# Stepwise mutation of a nanobody against a TypA/BipA C-terminal domain-containing protein

The target, from a rosid TypA/BipA C-terminal domain-containing protein, had the sequence: MIDSHEIGFQVAFEDGSSTSYAIASSQERGQMFIGPGTEVYKGQIVGIHQRPGDLSLNVCKKKAATNVRSNKEQTVVLDTPLDYSLDDCIEYIQEDELVEVTPSSIRMCKNPKFAAAKKSR

The starting binder, a nanobody (VHH), had the sequence: QVQLAETGGGLVQPGGARTLSCAASESISSFFSLGWYRQAPGKPRELVAEITNGGSTKYGDSLKGRFTISRDNAANTVNLQMNNLAPEDTALYYCNAKVIRGRTLYDYWGQGTQVTVSS

Folding the sequences together gives this model.
């Protein structure tokens, strides 16, 4: 028996370095392509969104400073980032998405031209 | 198509232990998650345990501490260690895999293996 539903991507809201705090929250919404301490840019596809539609989120978000001495924080186990190949990227992306290839990395991102075009009609 | 085959069911005495195993027809290293569910007669199917690709685990509310899920990518299996079994654990146990292909998440299910705890 097979059930299925459409999914989207988690998309970086802003440039920066990803944090363990943000990844711990983000991984509840779908598997991540990045771990903590990863440099990202606005519009970069950083993970799977397990519900229909893309989700823009801040993976660079830091934990708010507090004076709480009893560290209530549970040890949060971060998932190993989902590994993907260039062939996987080609299967995943649609017309409004791009694949960036360098000698050291493969990344996917939303094409800002398509976002601007949708708003302008 | 992912096919899942459960083994390890059978009759068990109260307080006993049993390990269920589920073999997948494809490599599980890229699966989104793997899990075990169970259904007793007249009850809805319920989550027993789930393990993600990254190793995070989740257990049903009343089962934590007695049951342990693990995955073995080399053996291409997901296992459920059940300890201190009681008659209320009697159910049909299903293996589940969540797999992403393109823009779709697929749920695959095994046929189930019966675990019966006699009192």
């Amino acid at each position: 028996m097979i059930d299925s539903h459409e999914i989207g991507f988690q998309v970086a809201f802003e440039d920066g370095s990803s944090t363990s705090y943000a990844i711990a929250s983000s991984q509840e919404r779908g598997q991540m392509f990045i771990g903590p301490g990863t440099e990202v840019y606005k519009g970069q596809i950083v993970g799977i969104h397990q519900r229909p539609g893309d989700l823009s989120l801040n993976v660079c978000k830091k934990k708010a400073a507090t004076n709480v001495r009893s560290n209530k924080e549970q040890t949060v186990v971060l998932d190993t980032p989902l590994d993907y190949s260039l062939d996987d990227c080609i299967e995943y992306i649609q017309e409004d998405e791009l694949v960036e290839v360098t000698p050291s990395s493969i990344r996917m991102c939303k094409n800002p031209k398509f976002a601007a075009a949708k708003k302008s009609r | 198509q992912v096919q899942l085959a459960e083994t390890g069911g059978g009759l068990v005495q109260p307080g006993g232990a049993r390990t269920l195993s589920c073999a997948a027809s494809e490599s599980i290293s890229s699966f989104f998650s793997l899990g075990w569910y169970r259904q007793a007669p007249g009850k809805p199917r319920e989550l027993v345990a789930e393990i993600t690709n990254g190793g995070s685990t989740k257990y049903g509310d009343s089962l934590k501490g007695r049951f342990t899920i693990s995955r073995d990518n080399a053996a291409n299996t997901v296992n459920l260690q059940m300890n201190n079994l009681a008659p209320e654990d009697t159910a049909l146990y299903y293996c589940n895999a969540k797999v992403i292909r393109g823009r779709t998440l697929y749920d695959y299910w095994g046929q189930g293996t019966q675990v019966t705890v006699s009192s």

All structures and binding outcomes were in silico predictions, drawn from a model's assessment of the interface rather than from measurement. Residues were numbered sequentially along each chain.

The site centred on the target's N-terminal strand. Binder residues R103, L105 and D107 in CDR3, and framework W109, formed backbone hydrogen bonds with target I7, H5, D3 and M1, respectively. Binder I100 packed against target I7 and I48, while F32 in CDR1 and S56 in CDR2 reached target Q31 and D79, respectively. Each step was made on, and compared with, the best design so far, termed the reference.

## 1. R103→H

Introduced into CDR3, R103→H improved the predicted affinity. The arginine had formed a salt bridge with target E97 but lay near the like charge of K110. Histidine kept the backbone bond to target I7 and the packing on F9 and Q94, and both packed against and hydrogen-bonded to E97. A bond to the backbone of target Y92 was lost, while binder G102 gained one to target E91. The compact ring may have fitted this partly aromatic, partly polar site better, and the variant became the reference.

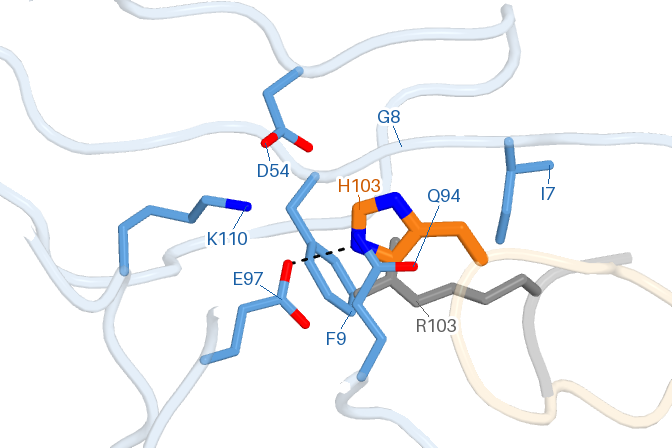
R103→H near target F9, E97 and K110, with the old side chain gray, the new one orange and target residues blue. Dashes in these pictures mark polar contacts in a single prediction; the discussion ignores those that don't recur across predictions.

## 2. D107→L

With D107→L introduced into CDR3, binding was predicted to stay about the same. Both residues packed on target D3 and bonded to it through the backbone, which suggested that the main chain mattered more here than charge. D107 was retained.

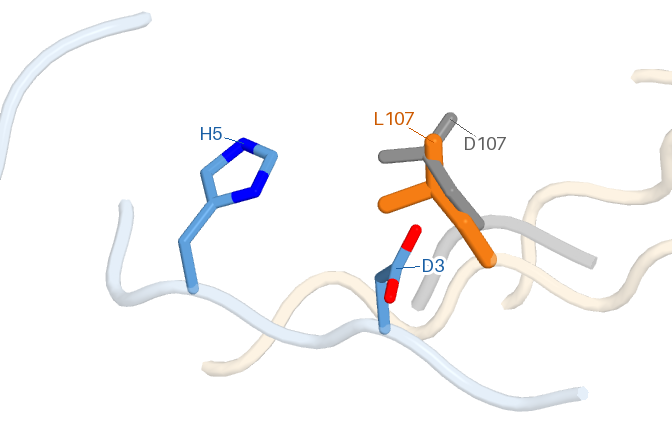
D107→L beside target D3 and H5.

## 3. Y106→E

The effect of Y106→E in CDR3 was to leave the computed affinity essentially unchanged. Tyrosine had rested on target S4, whereas glutamate only grazed D3 and S4. Binder N53 meanwhile gained packing on target L82 and D83, so the lost contact may have been either minor or offset. The mutation was not kept.

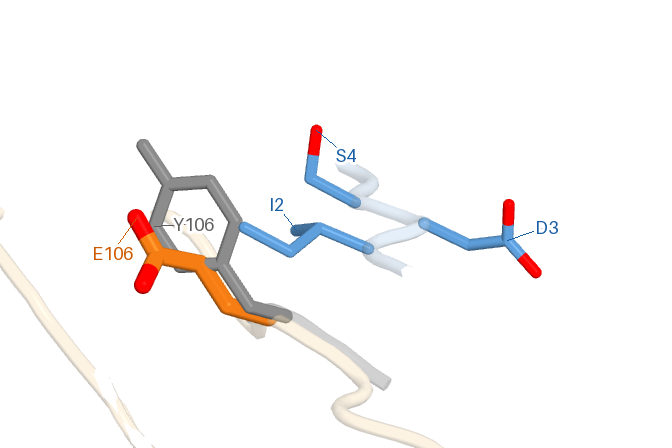
Y106→E beside target I2, D3 and S4.

## 4. L105→M

Set against the reference, the L105→M variant was predicted to bind about equally. Methionine reproduced this CDR3 leucine's backbone bond to target H5 and its packing on H5 and I7. One hydrophobic chain apparently served as well as the other, and the reference stood.

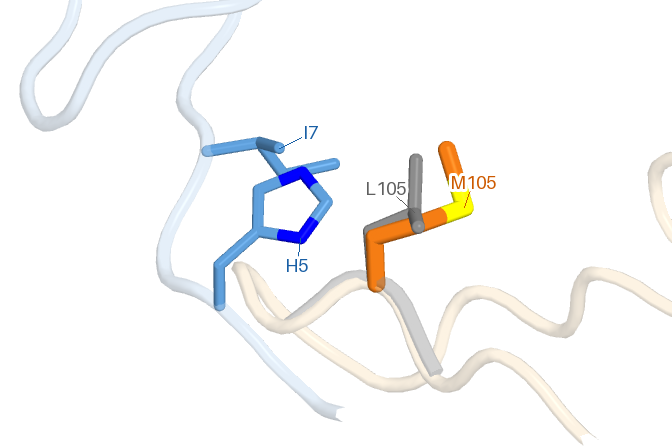
L105→M against target H5 and I7.

## 5. N53→Y

The N53→Y variant was assessed next, and its modelled binding was weaker than that of the reference. In CDR2, asparagine had hydrogen-bonded to the backbone of target D83; tyrosine instead lay against L82, D83 and Y84. The broader packing seemingly did not repay the lost bond, and N53 stayed.

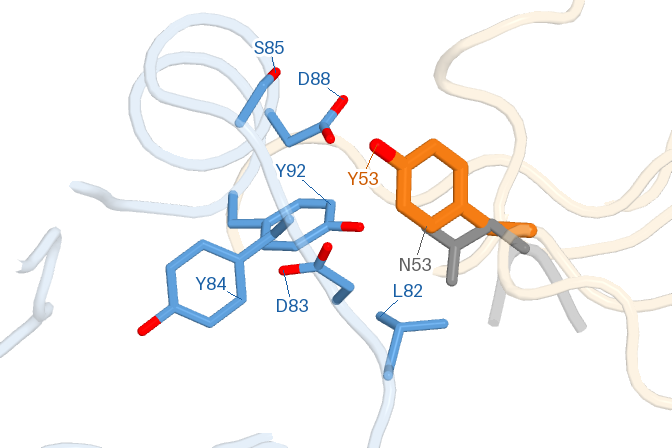
N53→Y near target L82, D83 and Y84.

## 6. T104→L

T104→L was predicted to leave complex formation largely unaffected. The CDR3 threonine had only brushed target S4, H5 and I7, while leucine packed on E6. A hydrophobic contact with an acidic residue probably offered little, and the mutation was set aside.

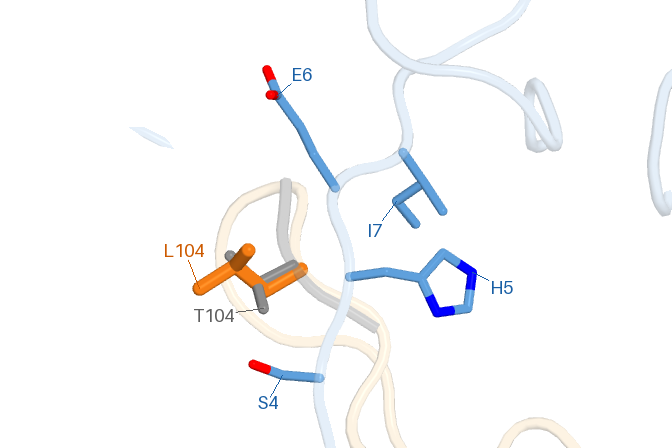
T104→L along target S4, H5, E6 and I7.

## 7. G102→Y

Placed in CDR3, G102→Y conserved the predicted affinity. Glycine had made backbone bonds with target E91 and Y92. Tyrosine kept only the first, but packed on target Q94 and E95 and hydrogen-bonded to E95, while binder L105 lost its packing on target I7. Gains and losses may have cancelled, and the reference was unchanged.

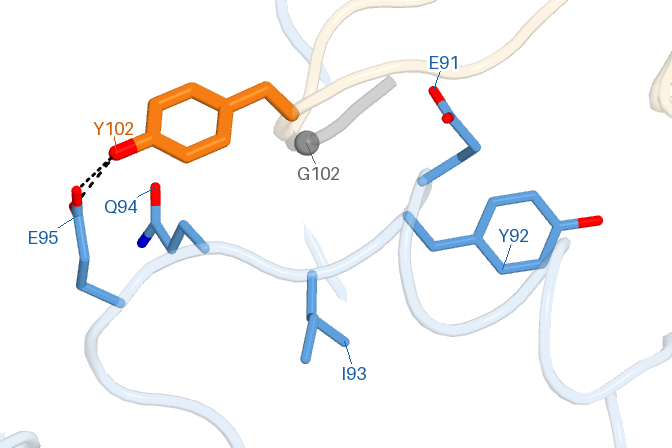
G102→Y near target E91, Y92, Q94 and E95.

## 8. T52→S and H103→R

When T52→S and H103→R were introduced together, binding was predicted to weaken. In CDR2, serine gave up threonine's packing on target L82 and scarcely reached Q31 and D79. The restored arginine formed salt bridges with target D54 and E97, but binder R101 lost its bridge to target E91. Binder F32 exchanged target L82 for Q31 and Q50, and binder I100 lost target Y92. These losses may have outweighed the new charge pairs, although the mutations' separate effects were unresolved. Neither was kept.

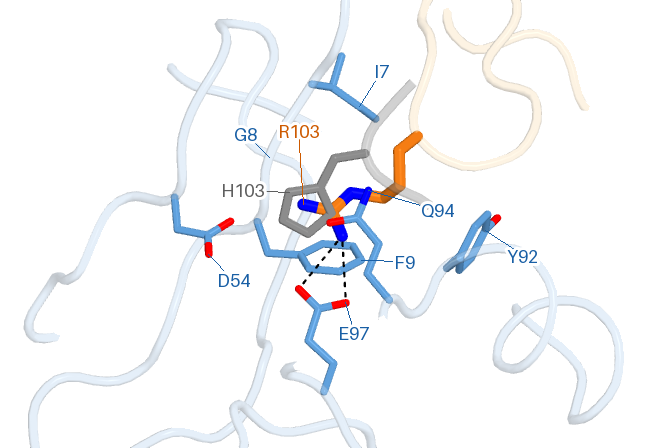
H103→R among target F9, D54, Q94 and E97.

## 9. G54→R

G54→R in CDR2 kept the computed affinity about level. Glycine had made only marginal contact with target D83. Arginine packed against it without forming a salt bridge, which may explain why the opposite charge brought no benefit. G54 was retained.

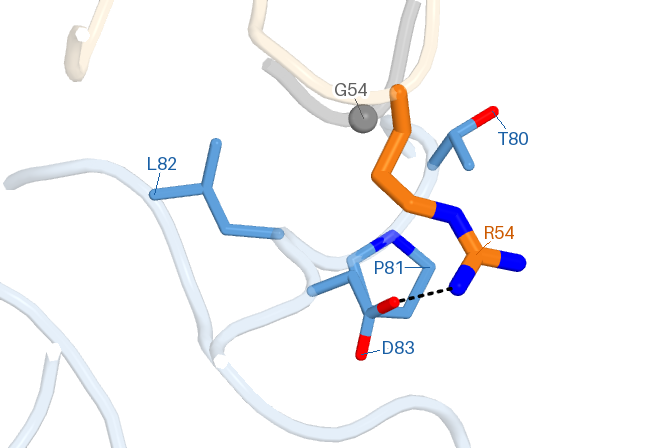
G54→R beside target T80, P81, L82 and D83.

## 10. H103→M

Compared with the reference, the H103→M variant was predicted to bind far more weakly. Histidine had engaged target I7, F9, Q94 and E97, but the variant could not be placed reliably on the target, so no new contacts could explain the result. Methionine's lack of a ring and of a side-chain hydrogen-bond donor was a possible cause. H103 stayed.

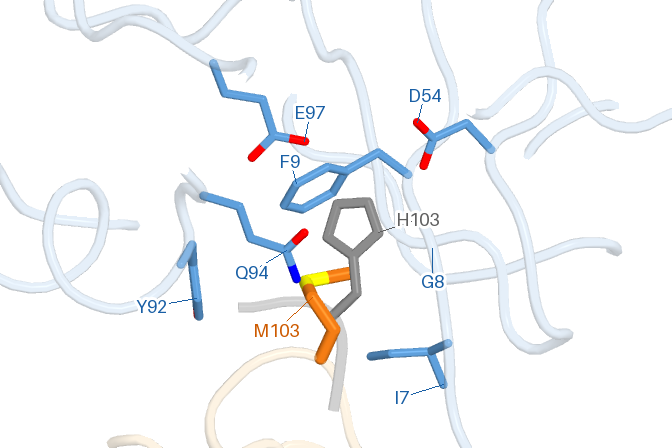
H103→M with target I7, F9, Q94 and E97.

## 11. H103→R and T104→Y

For the variant carrying H103→R and T104→Y, modelled binding was weaker than that of the reference. Arginine again bridged to target D54 and E97, and tyrosine packed on H5 and E6. However, binder R101 and G102 lost their bonds to target E91, and binder L105 lost target I7. The pair was discarded. Together with steps 1 and 8, this suggested that arginine at 103 suited the surrounding loop less well than histidine.

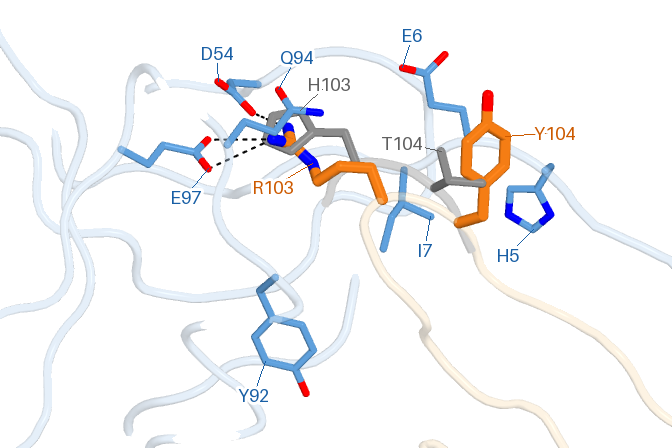
H103→R and T104→Y near target H5, E6, D54 and E97.

## 12. T104→I and L105→Q

T104→I and L105→Q together were predicted to favor complex formation. Isoleucine replaced threonine's glancing contacts with packing on target E6. Glutamine kept leucine's contacts with target H5, gave up I7 and added a hydrogen bond to Q50. Elsewhere, binder W109 gained a hydrogen bond to target D3 as binder D107 lost its packing there, and binder N53 packed on target D83.

Because similar packing by L104 had been neutral in step 6, the glutamine bond was a plausible contributor, but neither mutation was tested alone. Both entered the reference.

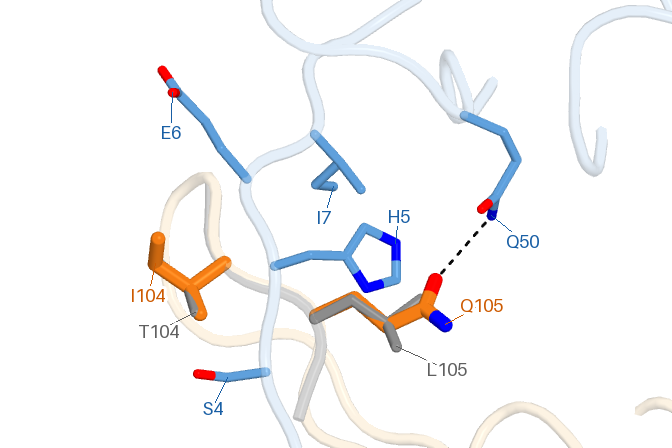
T104→I and L105→Q near target H5, E6 and Q50.

## 13. F32→L

Introduced into CDR1, F32→L gave a predicted affinity close to that of the reference. Phenylalanine had packed on target I48 and L82, whereas leucine met Q31 and L82; binder H103 also lost a hydrogen bond to target Q94. An aromatic ring seemed dispensable here, but without a gain F32 was retained.

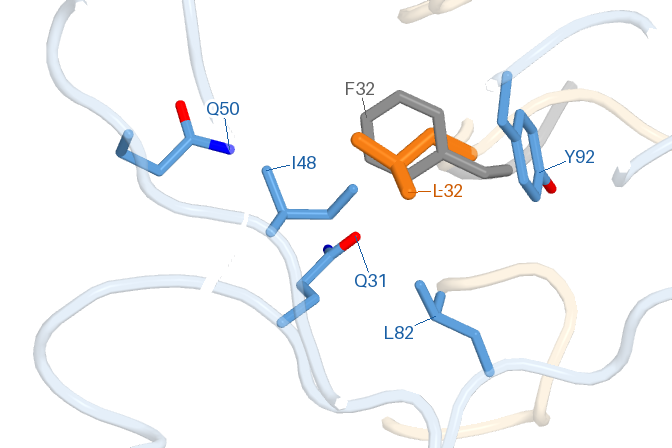
F32→L among target Q31, I48 and L82.

## 14. G102→R

Once G102→R was introduced, binding was predicted to improve. Arginine preserved both of glycine's backbone bonds, to target E91 and Y92, and added a salt bridge to E95, although binder H103 lost a hydrogen bond to target Q94. Unlike tyrosine in step 7, it complemented this acidic patch without sacrificing a backbone bond, which probably explained the gain. The variant became the reference.

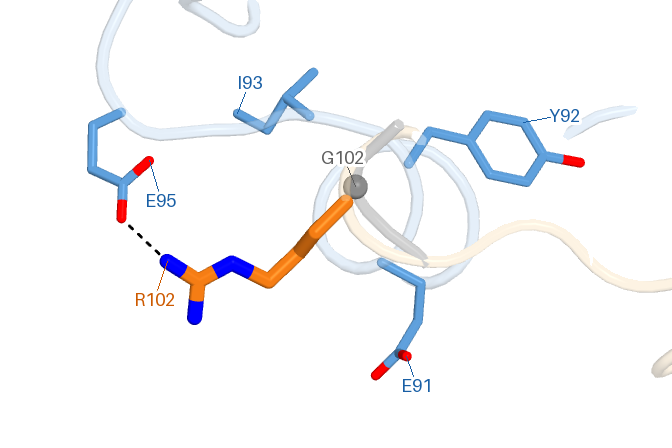
G102→R beside target E91, Y92 and E95.

## 15. G54→F

The effect of G54→F was to lower the computed affinity. Glycine had skimmed target T80 to D83, while phenylalanine packed on D83 and Y84. Binder F32 gained target Y92, but binder N53 lost its hold on target D83, and binder S56 its hydrogen bond to target D79. Since arginine had been tolerated here, the rigid ring, more than size alone, may have displaced CDR2. G54 stayed.

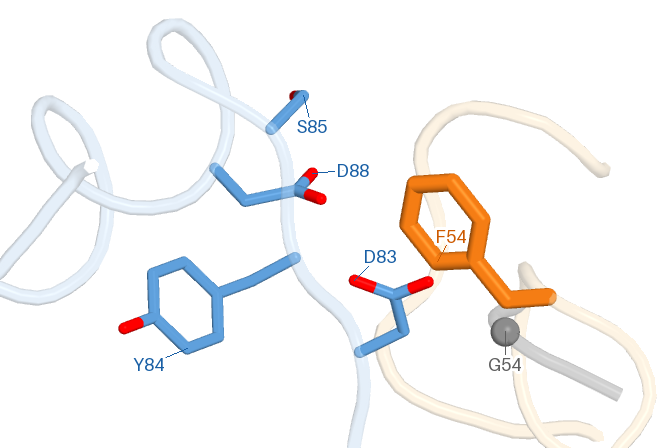
G54→F near target D83 and Y84, with the old binder laid onto the new pose.

## 16. I100→L

Relative to the reference, the I100→L variant was predicted to bind more tightly. Leucine kept this CDR3 isoleucine's packing on target I7, I48 and Y92 and also reached F9. Moving the side-chain branch outward apparently filled the hydrophobic patch better, and the mutation was kept.

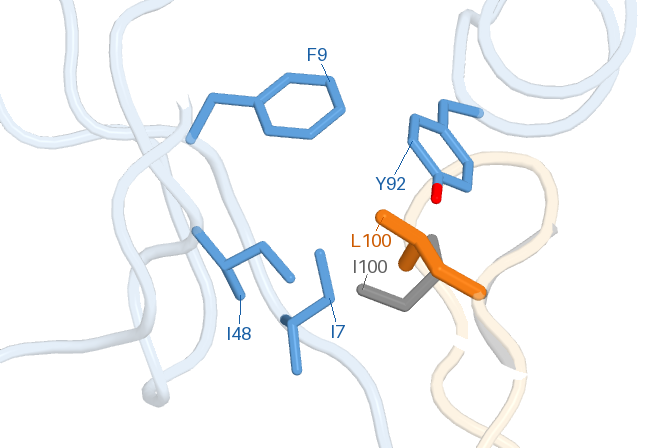
I100→L against target I7, F9, I48 and Y92.

## The resulting design and the target's preferences

The best design combined I100→L, G102→R, R103→H, T104→I and L105→Q. It had a confidently modelled interface and was predicted to bind far better than the starting nanobody.

Its sequence was: QVQLAETGGGLVQPGGARTLSCAASESISSFFSLGWYRQAPGKPRELVAEITNGGSTKYGDSLKGRFTISRDNAANTVNLQMNNLAPEDTALYYCNAKVLRRHIQYDYWGQGTQVTVSS

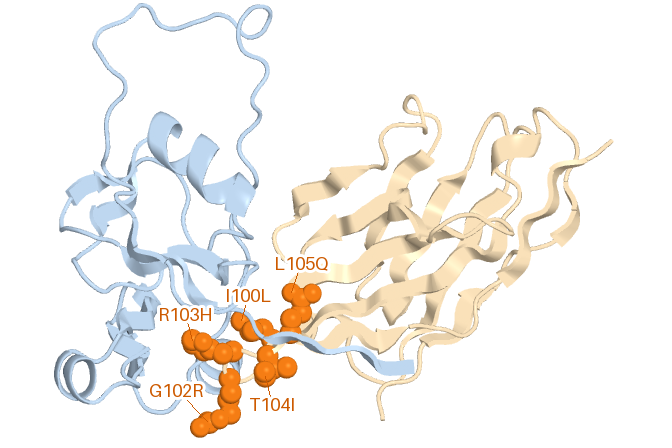
The final complex, with the target pale blue, the binder pale orange and side chains that differ from the start as orange spheres.

The predictions favored a binder whose backbone paired with the target's N-terminal strand through positions 103, 105, 107 and 109. On that frame, they preferred leucine at 100 for the hydrophobic patch around target I7 and F9, and histidine at 103 beside target F9 and E97. Arginine at 102 met target E95, alongside the unvaried bridge from binder R101 to target E91. Isoleucine at 104 and glutamine at 105 were favored as a pair, reaching target E6 and Q50.

The single substitutions tried at binder positions 32, 106 and 107 made little difference. The predictions disfavored arginine and especially methionine at 103, as well as aromatic residues at 53 or 54, where added packing came at the expense of CDR2's hydrogen bonds to the target.